# An antibody Fv against a Streptomyces tetratricopeptide repeat protein

The target was a tetratricopeptide repeat protein from Streptomyces, possibly a single domain of it: MEWFERARAAEETHDWDTAIDLLDRARDGDRGALYVLVRLLCETGRSEEARRAVLSIAPDDTYAHHILEPHRPPPLGTT

The starting Fv, with heavy (H:) and light (L:) chains each numbered sequentially, was: VH: QVQLKESGPGILQPSQTLSLTCSFSGFSLPYDGPVMSWIRQPSGKGLEWLAHIFLDDVAYYNPSLKSRLKISKDTSNNQVFLKITSVDTADTATYYCVQDDYDYWGQGTSVTVSS VL: DIVLTQSPGSLAVSLGQRATISCRASESVDEYGRSFMHWYQQKPGQPPKLLIYRASTRASGIPDRFSGSGSRTDFTLTINPVEADDVATYYCQQIDPRGLTFGAGTKLEIK

Predicted structure:
């Protein structure tokens, strides 16, 4: 629970040390940390990094992919 | 040791509402069950996905049955529910509660809609 | 919505021979070079059991006579050699956030 508060504070202050901590925890199997990290990256315009993190850490996690759905990249050549 | 246990009415009559409960336990972290499904199988027939619900309460349904289905959950009691309205004999099946990502299946609960 | 078409609906195979089961998706199930297609075995009176995930990776404890292959829309489960314990129904499945789809199943028998 406190990770949501820390992630919100990091977003508002651009404190990416919290994102690194979330990534480390997600790599150790903390799926809650993964979901917070993915939301943080998507909300700050870094959804490509969020997608790479999901595919690297938990490619079969259906909820992580659900979080990514609103942030799908446009078709190639339309950016 | 993760456990999923379905419970339901066993037998009901056409036009009634089928109510199913899945109780789950043994997850190590609150996020280990971020998506839960209901899947059914009539005797001697194939598997049919009905619905799933995510940790954020967003739900998706089998399009062919969507108008009759409602999935919901009670996170504080580790329960997921399914309602099927206006049942008929085609709804006779074994109903499974499933955690989609970790391949955890309940033993199933048998439901018979009497003719 | 993705439709999975399994073939054959049933097959009978002699002990020691090869069984091949096909699953075709109505649209690609691939994302970033990974196929989100899975295979399940179901014996009578039991819930389904995962055999193969992501088209070709065996689940823990599954013997290497089970193998999966394919990508995009065309997938194959191979059992070689077939043993008596393999009498079961086999299902292909895809998963995405919008829902799950199963093939209709393939019943394997020993002839």
């Amino acid at each position: 629970m406190e990770w949501f508060e820390r992630a919100r504070a990091a977003e508002e202050t651009h404190d990416w040390d919290t994102a690194i901590d979330l990534l480390d925890r997600a790599r150790d199997g903390d799926r809650g940390a993964l979901y917070v990290l993915v939301r943080l990256l998507c909300e700050t315009g870094r959804s490509e990094e969020a997608r790479r993190a999901v595919l690297s850490i938990a490619p079969d996690d259906t909820y992580a992919h659900h979080i990514l759905e609103p942030h799908r990249p446009p078709p190639l050549g339309t950016t | 040791q993760v456990q999923l246990k379905e419970s339901g009415p066993g037998i009901l009559q056409p036009s009634q509402t089928l109510s199913l409960t899945c109780s789950f336990s043994g997850f190590s972290l609150p996020y280990d069950g971020p998506v839960m499904s209901w899947i059914r199988q009539p005797s001697g027939k194939g598997l049919e996905w009905l619905a799933h619900i995510f940790l954020d309460d967003v739900a998706y349904y089998n399009p062919s049955l969507k108008s009759r289905l409602k999935i919901s959950k009670d996170t504080s009691n580790n329960q997921v529910f399914l309602k099927i309205t206006s049942v008929d004999t085609a709804d006779t099946a074994t109903y499974y509660c499933v955690q989609d990502d970790y391949d955890y299946w309940g033993q199933g609960t048998s439901v018979t809609v009497s003719s | 919505d993705i439709v999975l078409t399994q073939s054959p609906g049933s097959l009978a195979v002699s002990l020691g021979q090869r069984a091949t089961i096909s699953c075709r998706a109505s649209e690609s199930v691939d994302e970033y070079g990974r196929s989100f297609m899975h295979w399940y075995q179901q014996k009578p009176g039991q819930p389904p059991k995962l055999l193969i995930y992501r088209a070709s990776t065996r689940a823990s404890g599954i013997p290497d006579r089970f193998s999966g292959s394919g990508s995009r829309t065309d997938f194959t489960l191979t059992i070689n050699p077939v043993e008596a314990d393999d009498v079961a129904t086999y299902y292909c499945q895809q998963i995405d956030p919008r829902g799950l789809t199963f093939g209709a199943g393939t019943k394997l028998e020993i002839k």

All structures and binding effects described here were predicted by computation, and none was measured experimentally.

## CDR-H3 and the CDR1 loops

The first design carried H:Y102R + L:E31D. In CDR-H3, H:Y102 had hydrogen-bonded to target R31, while L:E31 in CDR-L1 had no lasting contact. Compared with the starting Fv, which served as the baseline, the design showed a loss of predicted affinity. It could not be placed reliably on the target. Arginine may have been repelled by target R31, but the two mutations were not separated.

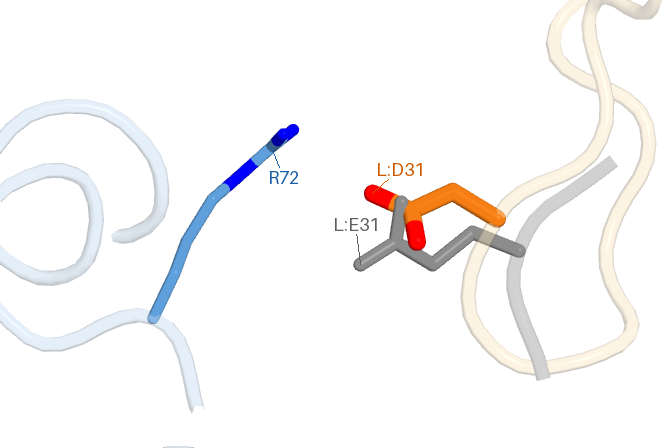
L:E31D is overlaid on the baseline pose near target R72, with the old side chain gray, the new one orange and the target blue. The close-ups each come from a single predicted structure, whose polar contacts are dashed; only those that persist from model to model count as bonds in the text.

In H:Y31S + H:D101Q, the CDR-H1 tyrosine had rested against target G32 and Y35. The CDR-H3 aspartate had touched target D61, despite their shared charge, and hydrogen-bonded to the backbone and side chain of T62. Upon mutation, the complex was predicted to form less readily. No dependable structure emerged, perhaps because aromatic packing and polar bonds were disturbed together.

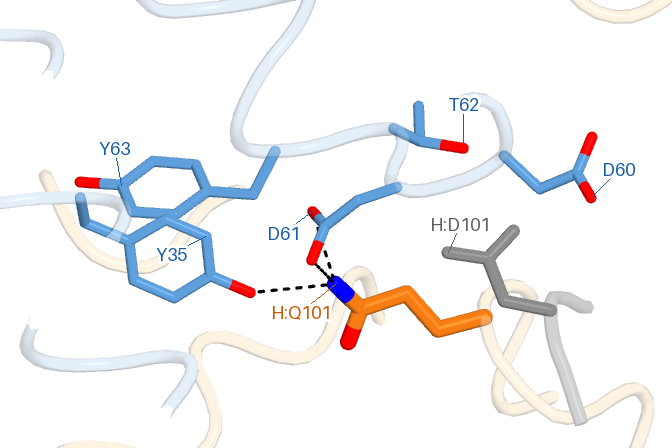
H:D101Q is shown with target Y35, D60, D61, T62 and Y63.

H:D101Q was then made alone, replacing the same partner of target D61 and T62. With it in place, predicted binding fell, and the binding mode was uncertain. Relieving charge repulsion was evidently not enough in this background, where the longer glutamine may have fitted T62 poorly.

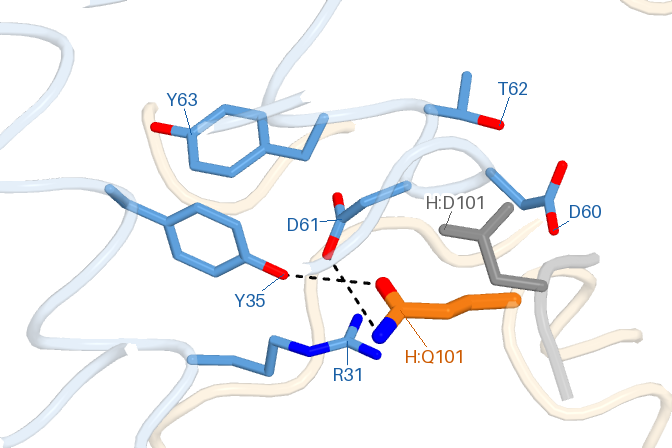
H:D101Q appears among target R31, Y35 and D60 through Y63.

## The surface around target Y35 and Y63

H:P34D + H:F54M altered two neighbours of target Y63. The CDR-H1 proline had also touched target Y35, and the CDR-H2 phenylalanine T62 and H66. Computed affinity diminished versus the baseline, and no clear arrangement was found. Placing a charge among aromatic rings or giving up a flat packing surface could each have been costly.

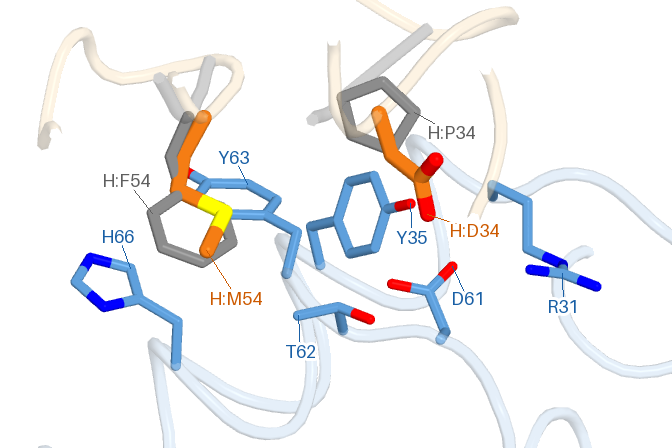
H:P34D + H:F54M is overlaid on the baseline pose beside target Y35, T62, Y63 and H66.

H:P34S + L:Y32R + L:R54G changed the same proline and two light-chain contacts. L:Y32 had hydrogen-bonded to target R51 and lain against R51 and L55, while L:R54 in CDR-L2 had formed a salt bridge with target D60. This variant was predicted to bind less tightly than the baseline. Its contacts were unresolved, but glycine could not have kept the salt bridge, and arginine may have been unwelcome beside R51.

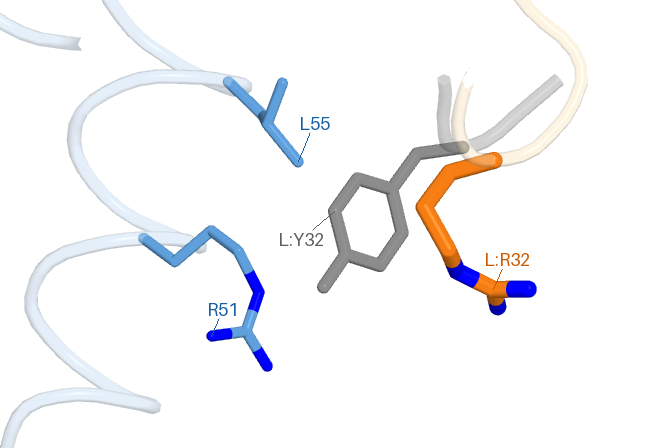
L:Y32R is superimposed on the baseline pose with target R51 and L55.

H:Y31S + H:D56E + L:Y32G removed the tyrosines facing target Y35 and R51. It also lengthened a CDR-H2 aspartate that had paired with target R39, touched Y63 and hydrogen-bonded to H66. The predicted consequence for complex formation was a loss. With no trustworthy structure to inspect, the removal of two packing rings was only a plausible cause.

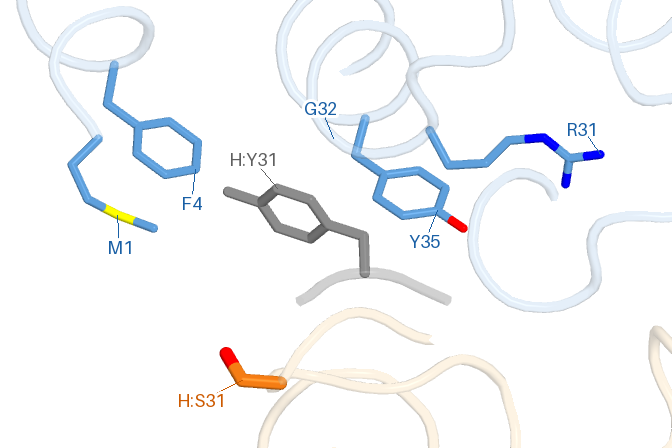
H:Y31S is overlaid on the baseline pose near target M1, F4, R31, G32 and Y35.

Next came H:V58Q + H:Y60G + H:D101E. In CDR-H2, H:V58 had leaned on target H66 and H:Y60 had grazed it, while H:D101 had bonded to target T62. Relative to the baseline, the binder lost predicted affinity, and its position was poorly defined. Glutamate may have kept the repulsion from target D61 while spoiling the hydrogen-bond geometry, although the CDR-H2 mutations could also have been responsible.

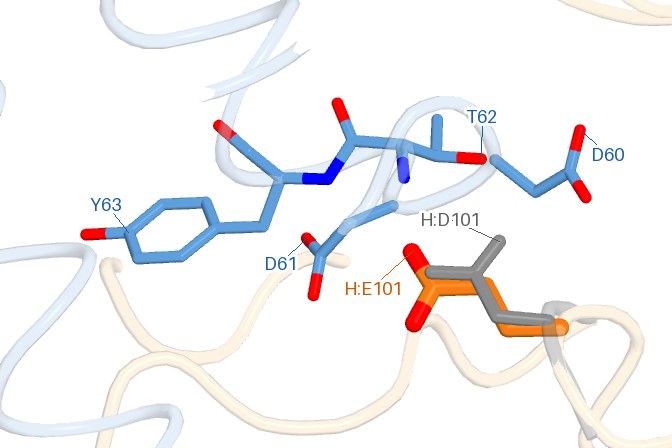
H:D101E is laid onto the baseline pose beside target D60 through Y63.

H:P34A + H:D101Q replaced the proline against target Y35 and Y63 and the aspartate against D61 and T62. Upon these mutations, the complex was predicted to form more readily, and the design became the baseline. H:A34 kept both aromatic contacts, and H:Q101 hydrogen-bonded to target Y35. Since H:D101Q alone had been unfavorable, alanine made the difference in that background. It may have relaxed the loop while staying small and nonpolar, unlike the aspartate and serine tried there.

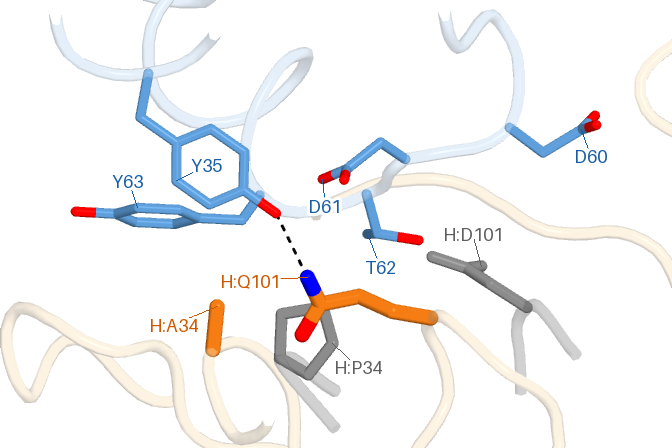
H:P34A + H:D101Q is shown with target Y35 and D60 through Y63.

## The loop and helix around target R31

H:Y31S + L:D96L was built on the new baseline, where H:Y31 lay against target M1, G32 and Y35, and L:D96 in CDR-L3 only brushed T62 and R72. With the pair in place, modelled binding fell. H:S31 made a backbone-to-backbone hydrogen bond with target R31, H:P30 reached target G32, and H:Q101 met target D61. These additions may not have repaid the loss of the ring.

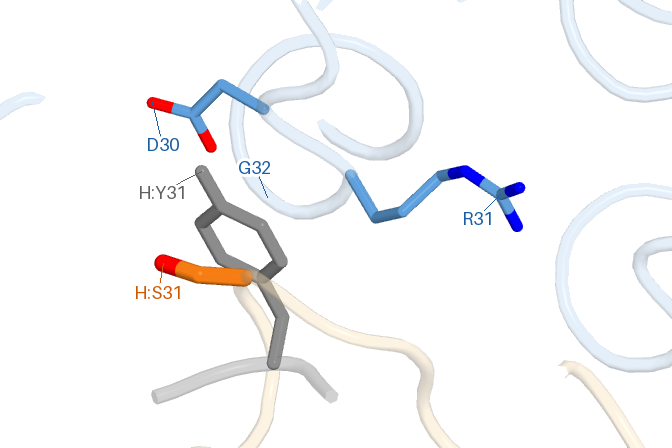
H:Y31S is shown near target D30, R31 and G32, with the old binder laid onto the new pose.

H:Y31S + H:Y102R + L:D96L repeated that pair and also replaced H:Y102, by then in only marginal contact with target R31. Predicted affinity improved greatly over the baseline, and all three mutations were carried forward. H:R102 hydrogen-bonded to the backbone of target G29, despite the nearby positive charge of R31. H:S31 and H:P30 bonded through their backbones to target R31 and G32, respectively, and H:P30 packed against G32 and Y35. The salt bridge from H:D56 to target R39 disappeared, as did the contacts of H:L55 with Y63 and L:P97 with H66.

Only H:Y102R distinguished this design from the previous one. Its long side chain plausibly secured the target loop and helped CDR-H1 settle. The same mutation had featured in the unfavorable first design, so its value probably depended on the surrounding residues.

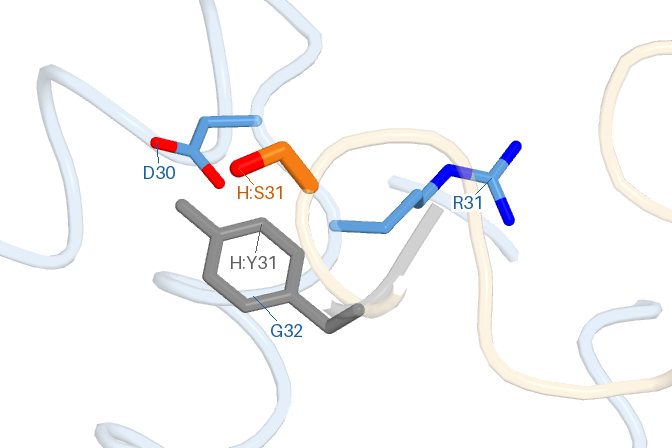
H:Y31S appears beside target D30, R31 and G32, with the earlier binder superimposed on the new pose.

H:G33P + H:R102F changed a glycine that skimmed target R31 and Y35, along with the arginine bonded to G29. The variant was expected to bind far less tightly than the baseline. Neither new residue held a contact, and H:P30 lost its grip on target G32 and Y35, although H:L55 and L:P97 gained packing. Phenylalanine could not replace the arginine's hydrogen bond, and proline may have distorted CDR-H1.

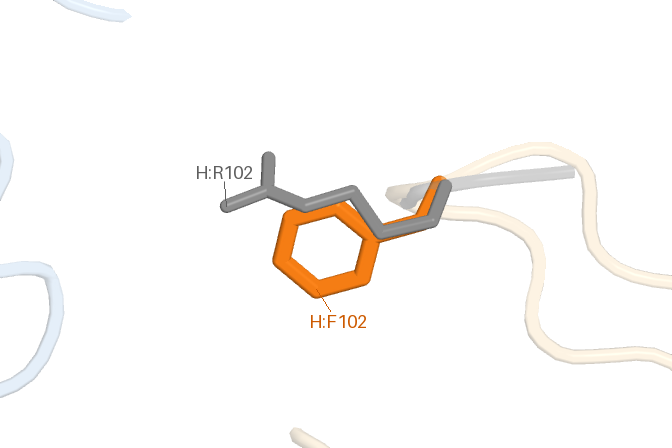
H:R102F is shown with the old binder laid onto the new pose and no target residue close enough to draw.

H:P30Q + H:S31A replaced the two residues whose backbones bonded to target G32 and R31. The computed consequence for complex formation was a large loss, with no credible placement of the binder. Backbone bonds depend on loop shape, which the rigid proline or the serine may have maintained.

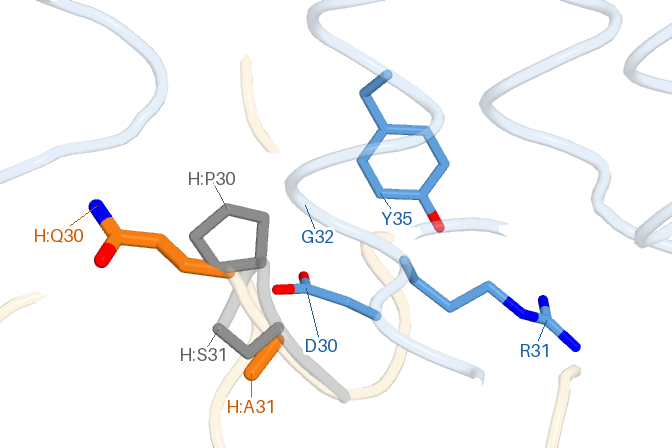
H:P30Q + H:S31A is shown with target D30, R31, G32 and Y35.

## The light-chain loops and the heavy-chain contact at target G29

L:R34E reversed the charge of a CDR-L1 residue that had hydrogen-bonded to the backbone of target L55 and rested on P59. Compared with the baseline, the binder showed a large loss of predicted affinity. L:E34 found no stable partner, and the Fv shifted. H:V35 and H:H52 gained contacts, but H:P30 left target G32 and Y35. Repulsion from the acidic target loop carrying D60 and D61 may have contributed.

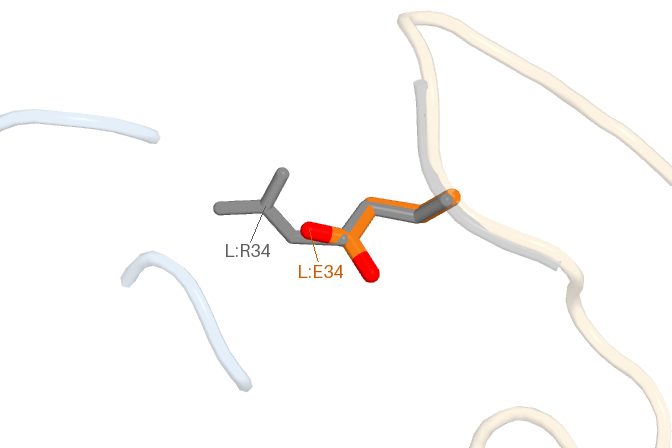
L:R34E is shown with the earlier binder overlaid on the new pose and no target residue in drawing range.

L:L100R altered a CDR-L3 position with no persistent target contact. Upon mutation, the complex was predicted to form about as readily, and the baseline was kept. The arginine also stayed clear of the target, which probably explained the tolerance, though a hydrogen bond from L:H38 to target D60 was lost.

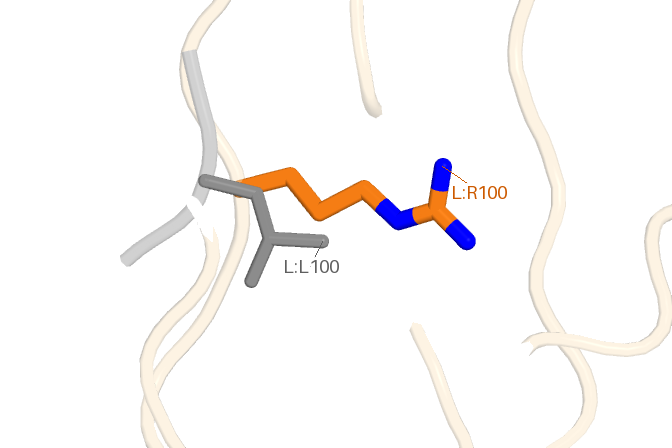
L:L100R is shown with no target residue near enough to draw.

H:G33S + H:R102G returned to the glycine near target R31 and Y35 and the arginine reaching G29. With both mutations in place, predicted binding fell sharply, and no well-defined complex resulted. Both designs that removed H:R102 thus fared badly, consistent with a role for its hydrogen bond, but each had also replaced H:G33.

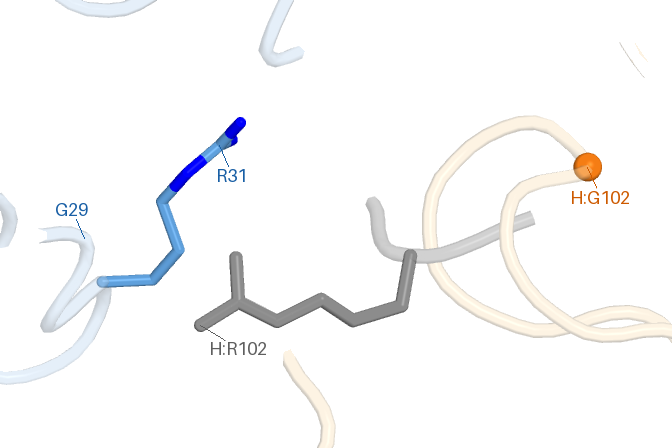
H:R102G is overlaid on the baseline pose beside target G29 and R31.

L:S35Y enlarged a CDR-L1 serine that had not engaged the target. Predicted affinity improved over the baseline, and the mutation was kept. The tyrosine made no lasting contact either. Elsewhere, L:R34 met target H65, L:P97 met T62 and L:R54 approached the like-charged R31, while L:Y32 and L:R34 released target L55. The ring may have reshaped the loop, but the contacts did not clearly explain the gain.

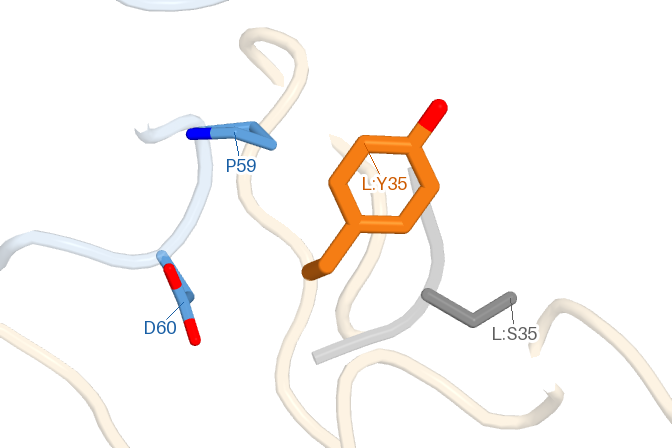
L:S35Y is shown near target P59 and D60, with the old binder laid onto the new pose.

## The interface as a whole

The best design carried H:Y31S + H:P34A + H:D101Q + H:Y102R + L:S35Y + L:D96L. Its interface was modelled with confidence, and it was predicted to bind far better than the starting Fv.

Its sequence was: VH: QVQLKESGPGILQPSQTLSLTCSFSGFSLPSDGAVMSWIRQPSGKGLEWLAHIFLDDVAYYNPSLKSRLKISKDTSNNQVFLKITSVDTADTATYYCVQDQRDYWGQGTSVTVSS VL: DIVLTQSPGSLAVSLGQRATISCRASESVDEYGRYFMHWYQQKPGQPPKLLIYRASTRASGIPDRFSGSGSRTDFTLTINPVEADDVATYYCQQILPRGLTFGAGTKLEIK

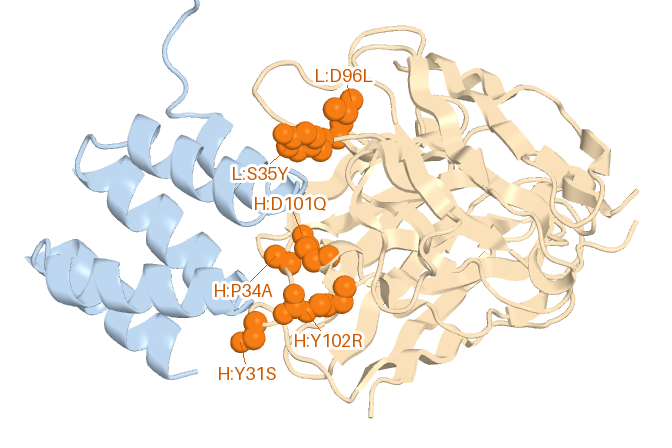
The whole complex is shown with the target pale blue, the binder pale orange and the side chains that differ from the start as orange spheres.

The predictions favored a binder that hydrogen-bonded to the target backbone from G29 to G32, using the long donor side chain of H:R102 and the main chain of H:P30 and H:S31. Serine at H:31 was favorable only in designs that also carried that arginine. Against target Y35, Y63 and H66, they favored nonpolar packing from a small H:A34, an aromatic H:F54 and the valines H:V35 and H:V58, with H:D56 bonding to H66. At the acidic target loop, positive L:R54 paired with D60, and neutral H:Q101, accepted only alongside H:A34, bonded to D61. CDR-L1 did best with arginine at L:34 and tyrosine at L:35.

The clearest mutations to avoid were an acid at L:34 and H:D101Q on its own. The predictions also disfavored combinations that replaced H:P30 and H:S31, replaced H:G33 and H:R102, or put a polar side chain at H:34.